Scientist: The target is the bacterial Rho-binding antiterminator: MKPEADQAYIPISCSIHDELLAAVMAKEPCELDCLSESGTMTRICGRIVDVYSRVGAEYLQLEDGTTLRLDRLRKFNGKSVHPA

The starting nanobody, numbered sequentially along its chain, is: QVQLQESGGGLVQAGGSLRLSCAASERNDDILLVGWFRQGPGKEREFAAAISLAGGSTYYADSVKGRFTISRDNDKNTVYLQMNSLKPDDTAVYYCAALVLEPDRKYNSASVTIYWGQGTQVTVSS

A model of the two together, with the target as the first chain:
């Protein structure tokens, strides 16, 4: 049984996932626009040091230790993370 | 463990071309991206180019865009870096790197790790 996507969960596009992985290799600072629990867009900046999965969800980790579940990510370096 | 073998380095005149190759020790479907880095004398290692093995998308540092082309051979598990219009400033040890998805058996999860080759010297004479 795979978990169903909740009404708020939409997987990021494959091309954006590849860009996150390339950013891990390149060690370049990134801008991440994320949806907070209140529905407000928040911008986080930093170098991504890992992209990982755990218990059916995908995450990224920034150099400062910040983690973000990828279903909260809305933009990566200004690009939408959902399929067009 | 992924082992990477670079080849194709050498001495070339400014304006010339070289083609670097990177082969994994064995085919590994967990390799997500392969890239090239370089380290010039007295400088830090810097990113040059990468290619996604699933989608084929390519990524380049600004310093090499338009001169370097990263590609892969679909029939061989090999990634290439074509370096054209070489300048003395391109002199460096070039490293192949692979971004590999590695499972964490304790938590039924996976994360990414970077593996490095030994490096190949490229020297561009003026």
């Amino acid at each position: 049984m795979k978990p169903e996507a909740d009404q708020a969960y939409i997987p990021i596009s494959c091309s954006i996932h590849d860009e996150l992985l390339a950013a891990v290799m390149a060690k370049e600072p990134c801008e991440l626009d994320c949806l907070s629990e209140s529905g407000t867009m928040t911008r986080i900046c930093g170098r991504i040091v890992d992209v990982y999965s755990r218990v059916g969800a995908e995450y990224l980790q920034l150099e400062d230790g910040t983690t973000l579940r990828l279903d909260r990510l809305r933009k990566f370096n200004g690009k939408s993370v959902h399929p067009a | 463990q992924v082992q990477l073998q670079e080849s194709g380095g050498g001495l070339v005149q400014a304006g010339g071309s070289l083609r670097l190759s990177c082969a994994a020790s064995e085919r590994n479907d967990d390799i997500l991206l392969v890239g090239w880095f370089r380290q010039g004398p007295g400088k830090e290692r810097e990113f040059a180019a990468a290619i996604s093995l699933a989608g084929g998308s390519t990524y380049y540092a600004d310093s090499v865009k338009g001169r370097f082309t990263i590609s892969r051979d679909n029939d061989k598990n090999t990634v290439y870096l074509q370096m054209n219009s070489l300048k003395p400033d391109d002199t460096a040890v070039y490293y192949c790197a692979a971004l590999v998805l590695e499972p964490d058996r304790k938590y039924n999860s996976a994360s990414v790790t970077i593996y490095w080759g030994q490096g190949t010297q490229v020297t561009v004479s003026s």

Colleague: All structures and outcomes here are computed predictions, unchecked by experiment.

Scientist: What do glutamate in place of the binder's Gly35, lysine in place of Ser109 and glycine in place of Ser111 do to binding?

Colleague: They greatly weaken predicted binding. Originally, Gly35 in CDR1 grazes target Met25, while Ser109 and Ser111 in CDR3 rest against target Arg54 and Tyr52. The mutant has no reliable placement, and no single change can be blamed.

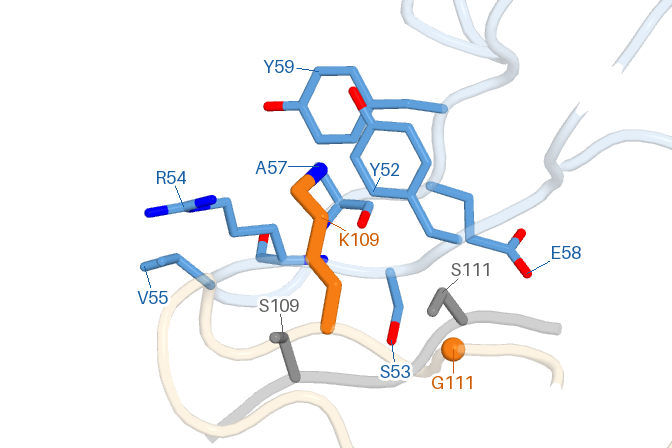
Lysine in place of Ser109 and glycine in place of Ser111, overlaid on the earlier pose near target Tyr52 to Val55, with old side chains gray, new ones orange and target residues blue. Dashes in these pictures mark polar contacts in a single prediction; some don't hold up in repeat predictions, and the text doesn't count them.

Scientist: Is tyrosine in place of Ala97 in CDR3 enhancing, neutral or detrimental?

Colleague: Severely detrimental to predicted affinity. Alanine just brushes target Met25, and with tyrosine no convincing complex emerges. The ring may not fit.

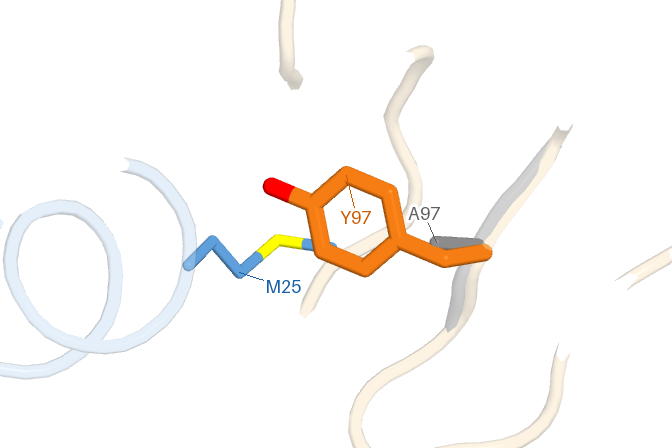
Tyrosine in place of Ala97, overlaid on the earlier pose near target Met25.

Scientist: What affinity change is expected with tryptophan in place of Leu32 in CDR1?

Colleague: None to speak of, so leucine stays. Tryptophan keeps the contact with target Leu21 and adds target His17, but lost CDR3 packing against target Asp50 and Tyr52 may offset the gains.

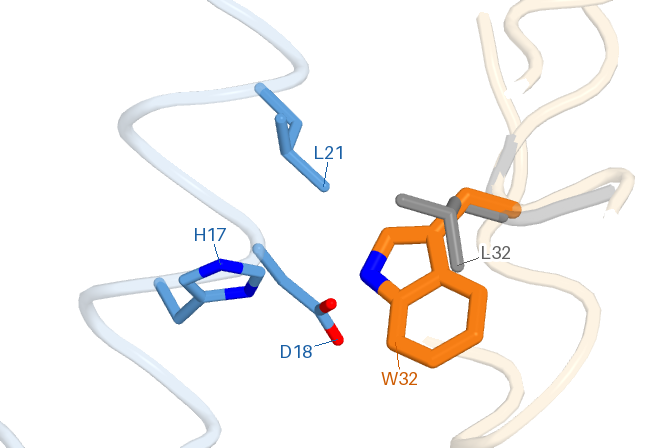
Tryptophan in place of Leu32, near target His17, Asp18 and Leu21.

Scientist: Does tyrosine in place of the binder's Ser111 favour or disfavour binding?

Colleague: It disfavours predicted binding. Serine lies against Tyr52 on a target strand, whereas the mutant cannot be placed with confidence. An aromatic ring may be too bulky there.

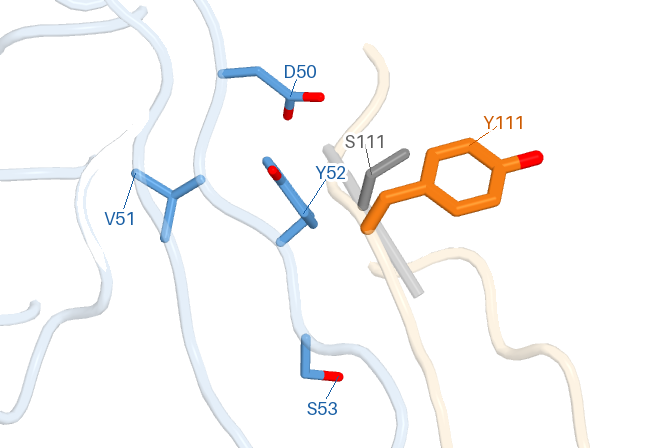
Tyrosine in place of Ser111, near target Asp50 to Ser53.

Scientist: Would arginine in place of Leu101 in CDR3 improve, impair or maintain binding?

Colleague: It improves predicted binding, making this the best design so far. Neither residue touches the target steadily, and binder Leu99 loses its contact with target Met25, so the contacts don't explain the gain.

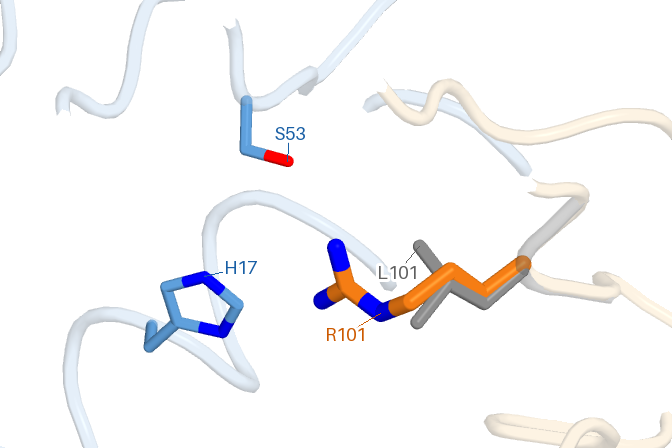
Arginine in place of Leu101, with target His17 and Ser53.

Scientist: On that design, do glutamine in place of Ala97, valine in place of Leu99 and aspartate in place of Ser109 weaken or strengthen the grip?

Colleague: They sharply weaken the modelled grip. The original CDR3 residues meet target Met25, Leu21 and Arg54 respectively, the first only lightly. The mutant has no dependable pose, however attractive aspartate beside arginine might seem.

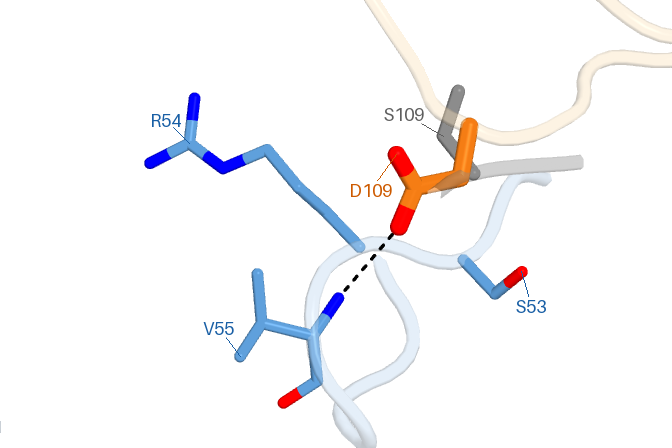
Aspartate in place of Ser109, near target Ser53, Arg54 and Val55.

Scientist: What happens to binding with alanine in place of the binder's Gly55, histidine in place of Tyr59 and leucine in place of Ser111?

Colleague: It is predicted to weaken. In CDR2, alanine adds a faint touch on target Asp18, and histidine reaches target Asp18 and Glu19 as well as Ala22. Leucine grazes only target Asp50, where serine skimmed Asp50 to Tyr52. The added contacts bring no net benefit, and the cause isn't isolated.

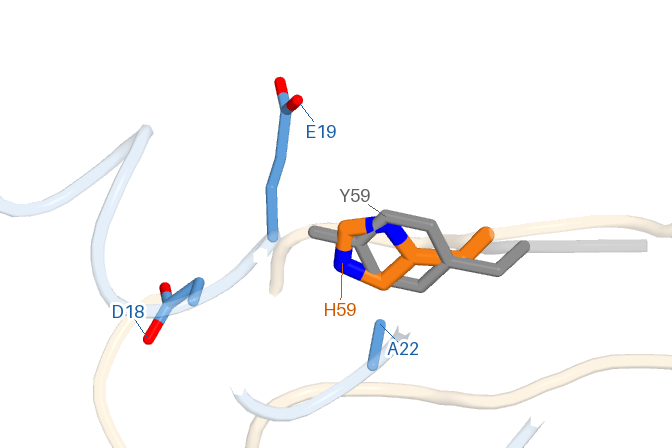
Histidine in place of Tyr59, near target Asp18, Glu19 and Ala22.

Scientist: How would you classify proline in place of the binder's Ala97?

Colleague: As detrimental to computed affinity. Proline sits more fully against target Met25, and binder Leu99 gains target Val24 and Met25, so the contacts don't account for it. Proline may strain the backbone at the base of CDR3.

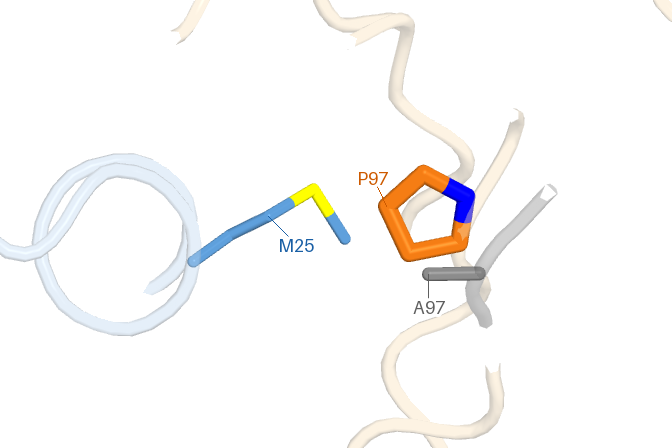
Proline in place of Ala97, near target Met25.

Scientist: How is affinity expected to shift with arginine in place of the binder's Tyr59?

Colleague: A decrease is predicted. Arginine forms a salt bridge with target Glu28 but gives up tyrosine's contact with target Ala22. A ring against the helix may be worth more than that charge pair.

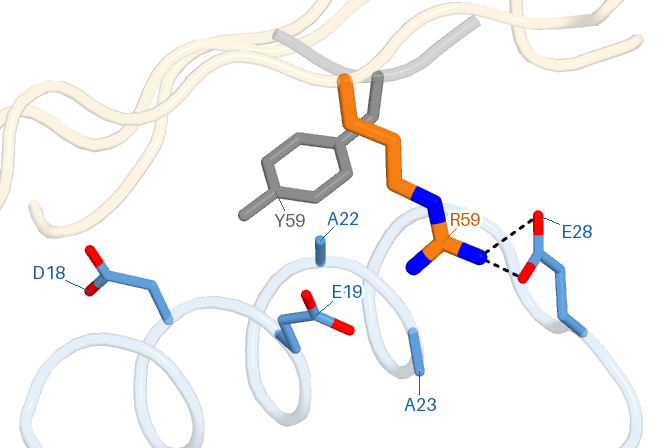
Arginine in place of Tyr59, near target Glu19, Ala22 and Glu28.

Scientist: Is binding favoured or disfavoured by proline in place of the binder's Leu99?

Colleague: Disfavoured, in the prediction. Proline keeps target Leu21 and adds Met25, but binder Leu33 and Tyr59 lose target Ala22, and binder Phe47 loses target Ala26. The binder seems to sit differently on the helix.

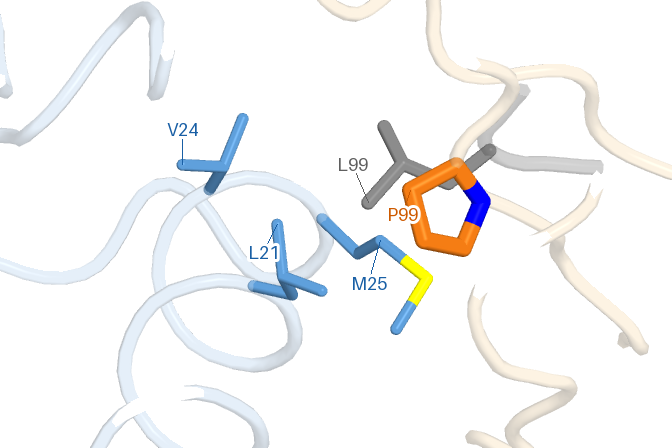
Proline in place of Leu99, near target Leu21, Val24 and Met25.

Scientist: What is your estimate for leucine in place of the binder's Gly55, threonine in place of Ser111 and arginine in place of Thr113?

Colleague: Predicted binding improves, and all three join the best design so far. Where glycine had no steady contact, leucine nestles against target Cys14 and Asp18. Threonine turns a light touch into a hydrogen bond with target Asp50, while position 113 has no steady contact before or after. Either new interaction could help, but the credit can't be divided.

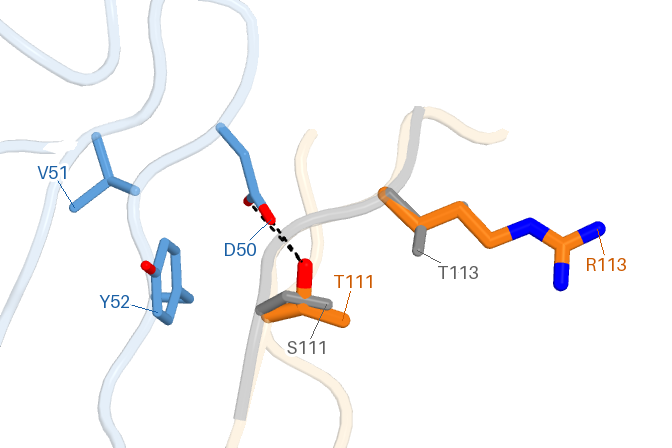
Threonine in place of Ser111 and arginine in place of Thr113, with target Asp50, Val51 and Tyr52.

Scientist: Does alanine in place of the binder's Ser109 loosen or tighten the grip?

Colleague: Neither; the modelled grip is essentially unchanged, and serine stays. Alanine still lies against target Arg54, though binder Tyr107 no longer does. The hydroxyl appears dispensable.

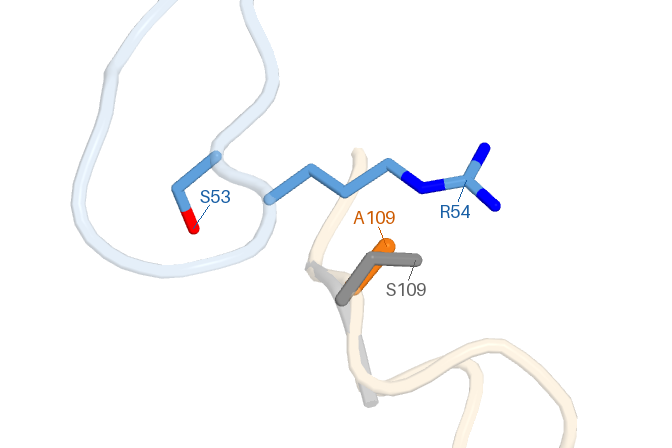
Alanine in place of Ser109, near target Ser53 and Arg54.

Scientist: What does leucine in place of Ser52 in CDR2 do to binding?

Colleague: It weakens predicted binding drastically. Serine hydrogen-bonds to target Asp18, and the mutant finds no trustworthy pose. Leucine cannot make that bond and probably crowds the carboxylate.

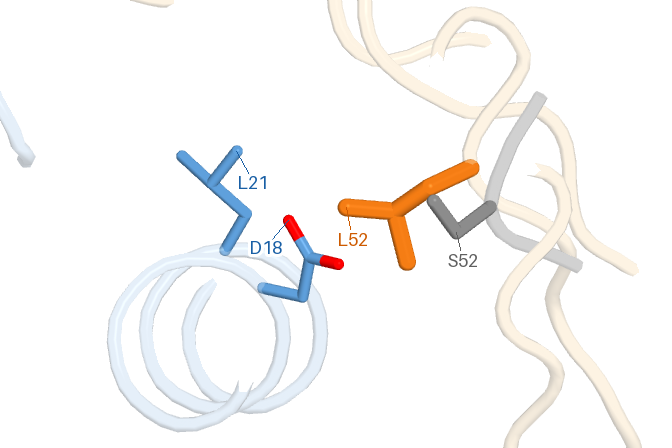
Leucine in place of Ser52, near target Asp18 and Leu21.

Scientist: How do you classify phenylalanine in place of the binder's Leu33, asparagine in place of Gly35 and isoleucine in place of Leu55?

Colleague: As highly detrimental to predicted affinity. Leu33 in CDR1 covers target Leu21, Ala22 and Met25, Gly35 brushes that methionine, and Leu55 meets target Cys14 and Asp18. The mutant's placement is uncertain; extra bulk against the helix is one possible cause.

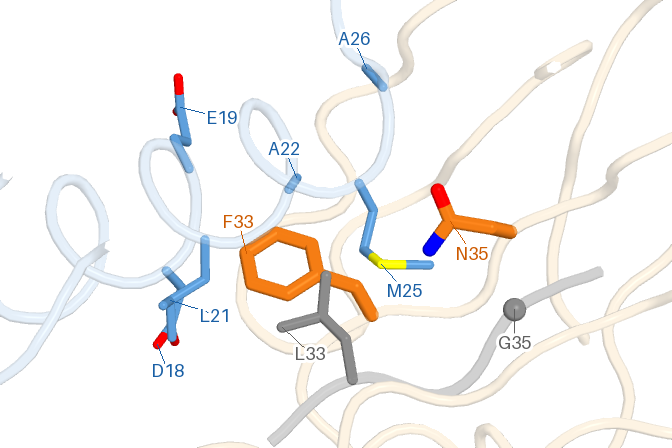
Phenylalanine in place of Leu33 and asparagine in place of Gly35, near target Leu21, Ala22 and Met25.

Scientist: What affinity change do you expect from aspartate in place of Asn108 in CDR3?

Colleague: A predicted increase, so it enters the best design so far. Asparagine had no steady contact, whereas aspartate makes a backbone-to-backbone hydrogen bond with target Val55, and binder Ala110 regains a backbone hydrogen bond to target Ser53. The side chain may act indirectly, by settling the loop.

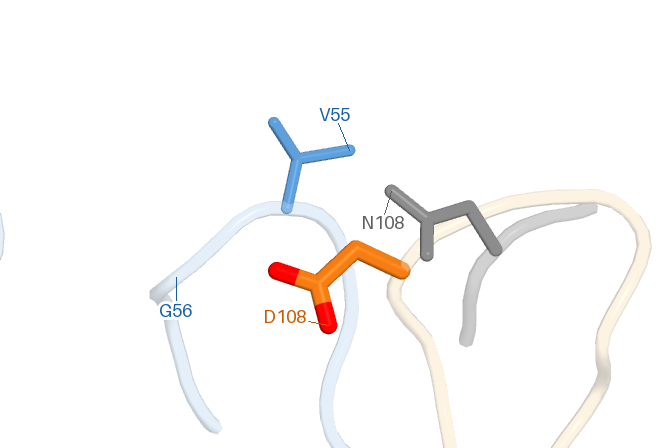
Aspartate in place of Asn108, near target Val55 and Gly56.

Scientist: Do proline in place of the binder's Val34, valine in place of Ser52 and aspartate in place of Ser109 favour or disfavour binding?

Colleague: They strongly disfavour computed binding. Beforehand, Val34 in CDR1 skims target Met25, Ser52 bonds to target Asp18 and Ser109 meets target Arg54; afterwards, no pose is credible. Losing the Ser52 hydroxyl would fit the leucine result, though the other changes may contribute.

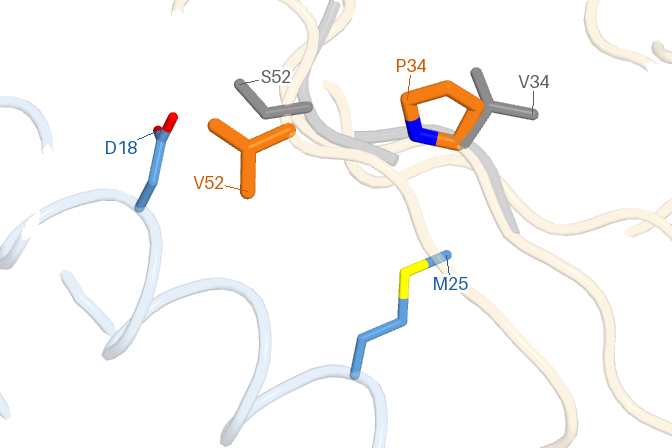
Valine in place of Ser52 and proline in place of Val34, overlaid on the earlier pose near target Asp18 and Met25.

Scientist: Is the grip weaker or stronger with lysine in place of the binder's Leu33, phenylalanine in place of Leu99 and serine in place of Asp108?

Colleague: Far weaker, as modelled. Both leucines rest on target Leu21 and Asp108 bonds to target Val55, but the mutant cannot be positioned reliably. Burying lysine's charge on a hydrophobic patch is a plausible cause, though not an isolated one.

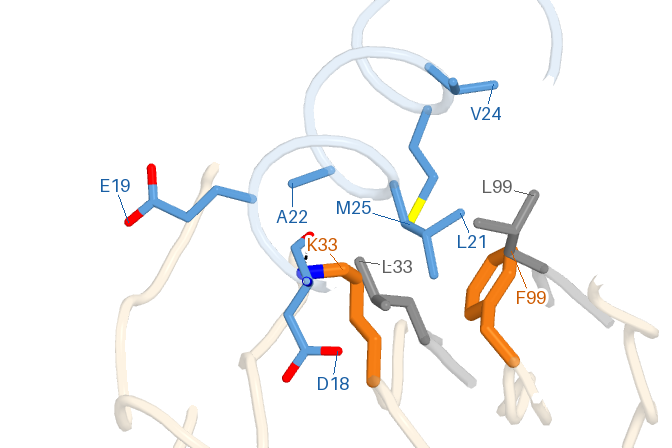
Lysine in place of Leu33 and phenylalanine in place of Leu99, near target Leu21, Ala22, Val24 and Met25.

Scientist: Which design is best overall?

Colleague: The one carrying Leu55, Arg101, Asp108, Thr111 and Arg113. Its predicted binding is far better than the starting design's, with moderate confidence in the interface: QVQLQESGGGLVQAGGSLRLSCAASERNDDILLVGWFRQGPGKEREFAAAISLALGSTYYADSVKGRFTISRDNDKNTVYLQMNSLKPDDTAVYYCAALVREPDRKYDSATVRIYWGQGTQVTVSS

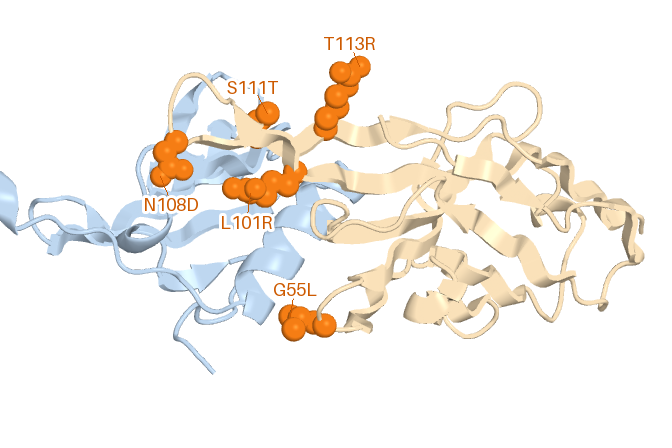
The final complex, with the target pale blue, the binder pale orange and side chains that differ from the start as orange spheres.

Scientist: What does this target want from a binder?

Colleague: On the target's helical face, the predictions favour hydrophobic cover of Leu21, Ala22, Met25 and Ala26, supplied by binder Leu32, Leu33, Tyr59 and Leu99 and framework Phe37 and Phe47. They also favour a small hydrogen-bonding residue at binder position 52 facing target Asp18, with Leu55 nearby as part of a beneficial set.

Along target Asp50 to Val55, they favour backbone hydrogen bonds from binder Asp108, Ala110 and Val112, a small residue at 109 and a small hydroxyl-bearing one at 111. They argue against tyrosine at binder positions 97 or 111, proline at 97 or 99, arginine at 59 and a hydrophobic side chain at 52. Extra contacts alone are no guarantee of better predicted binding.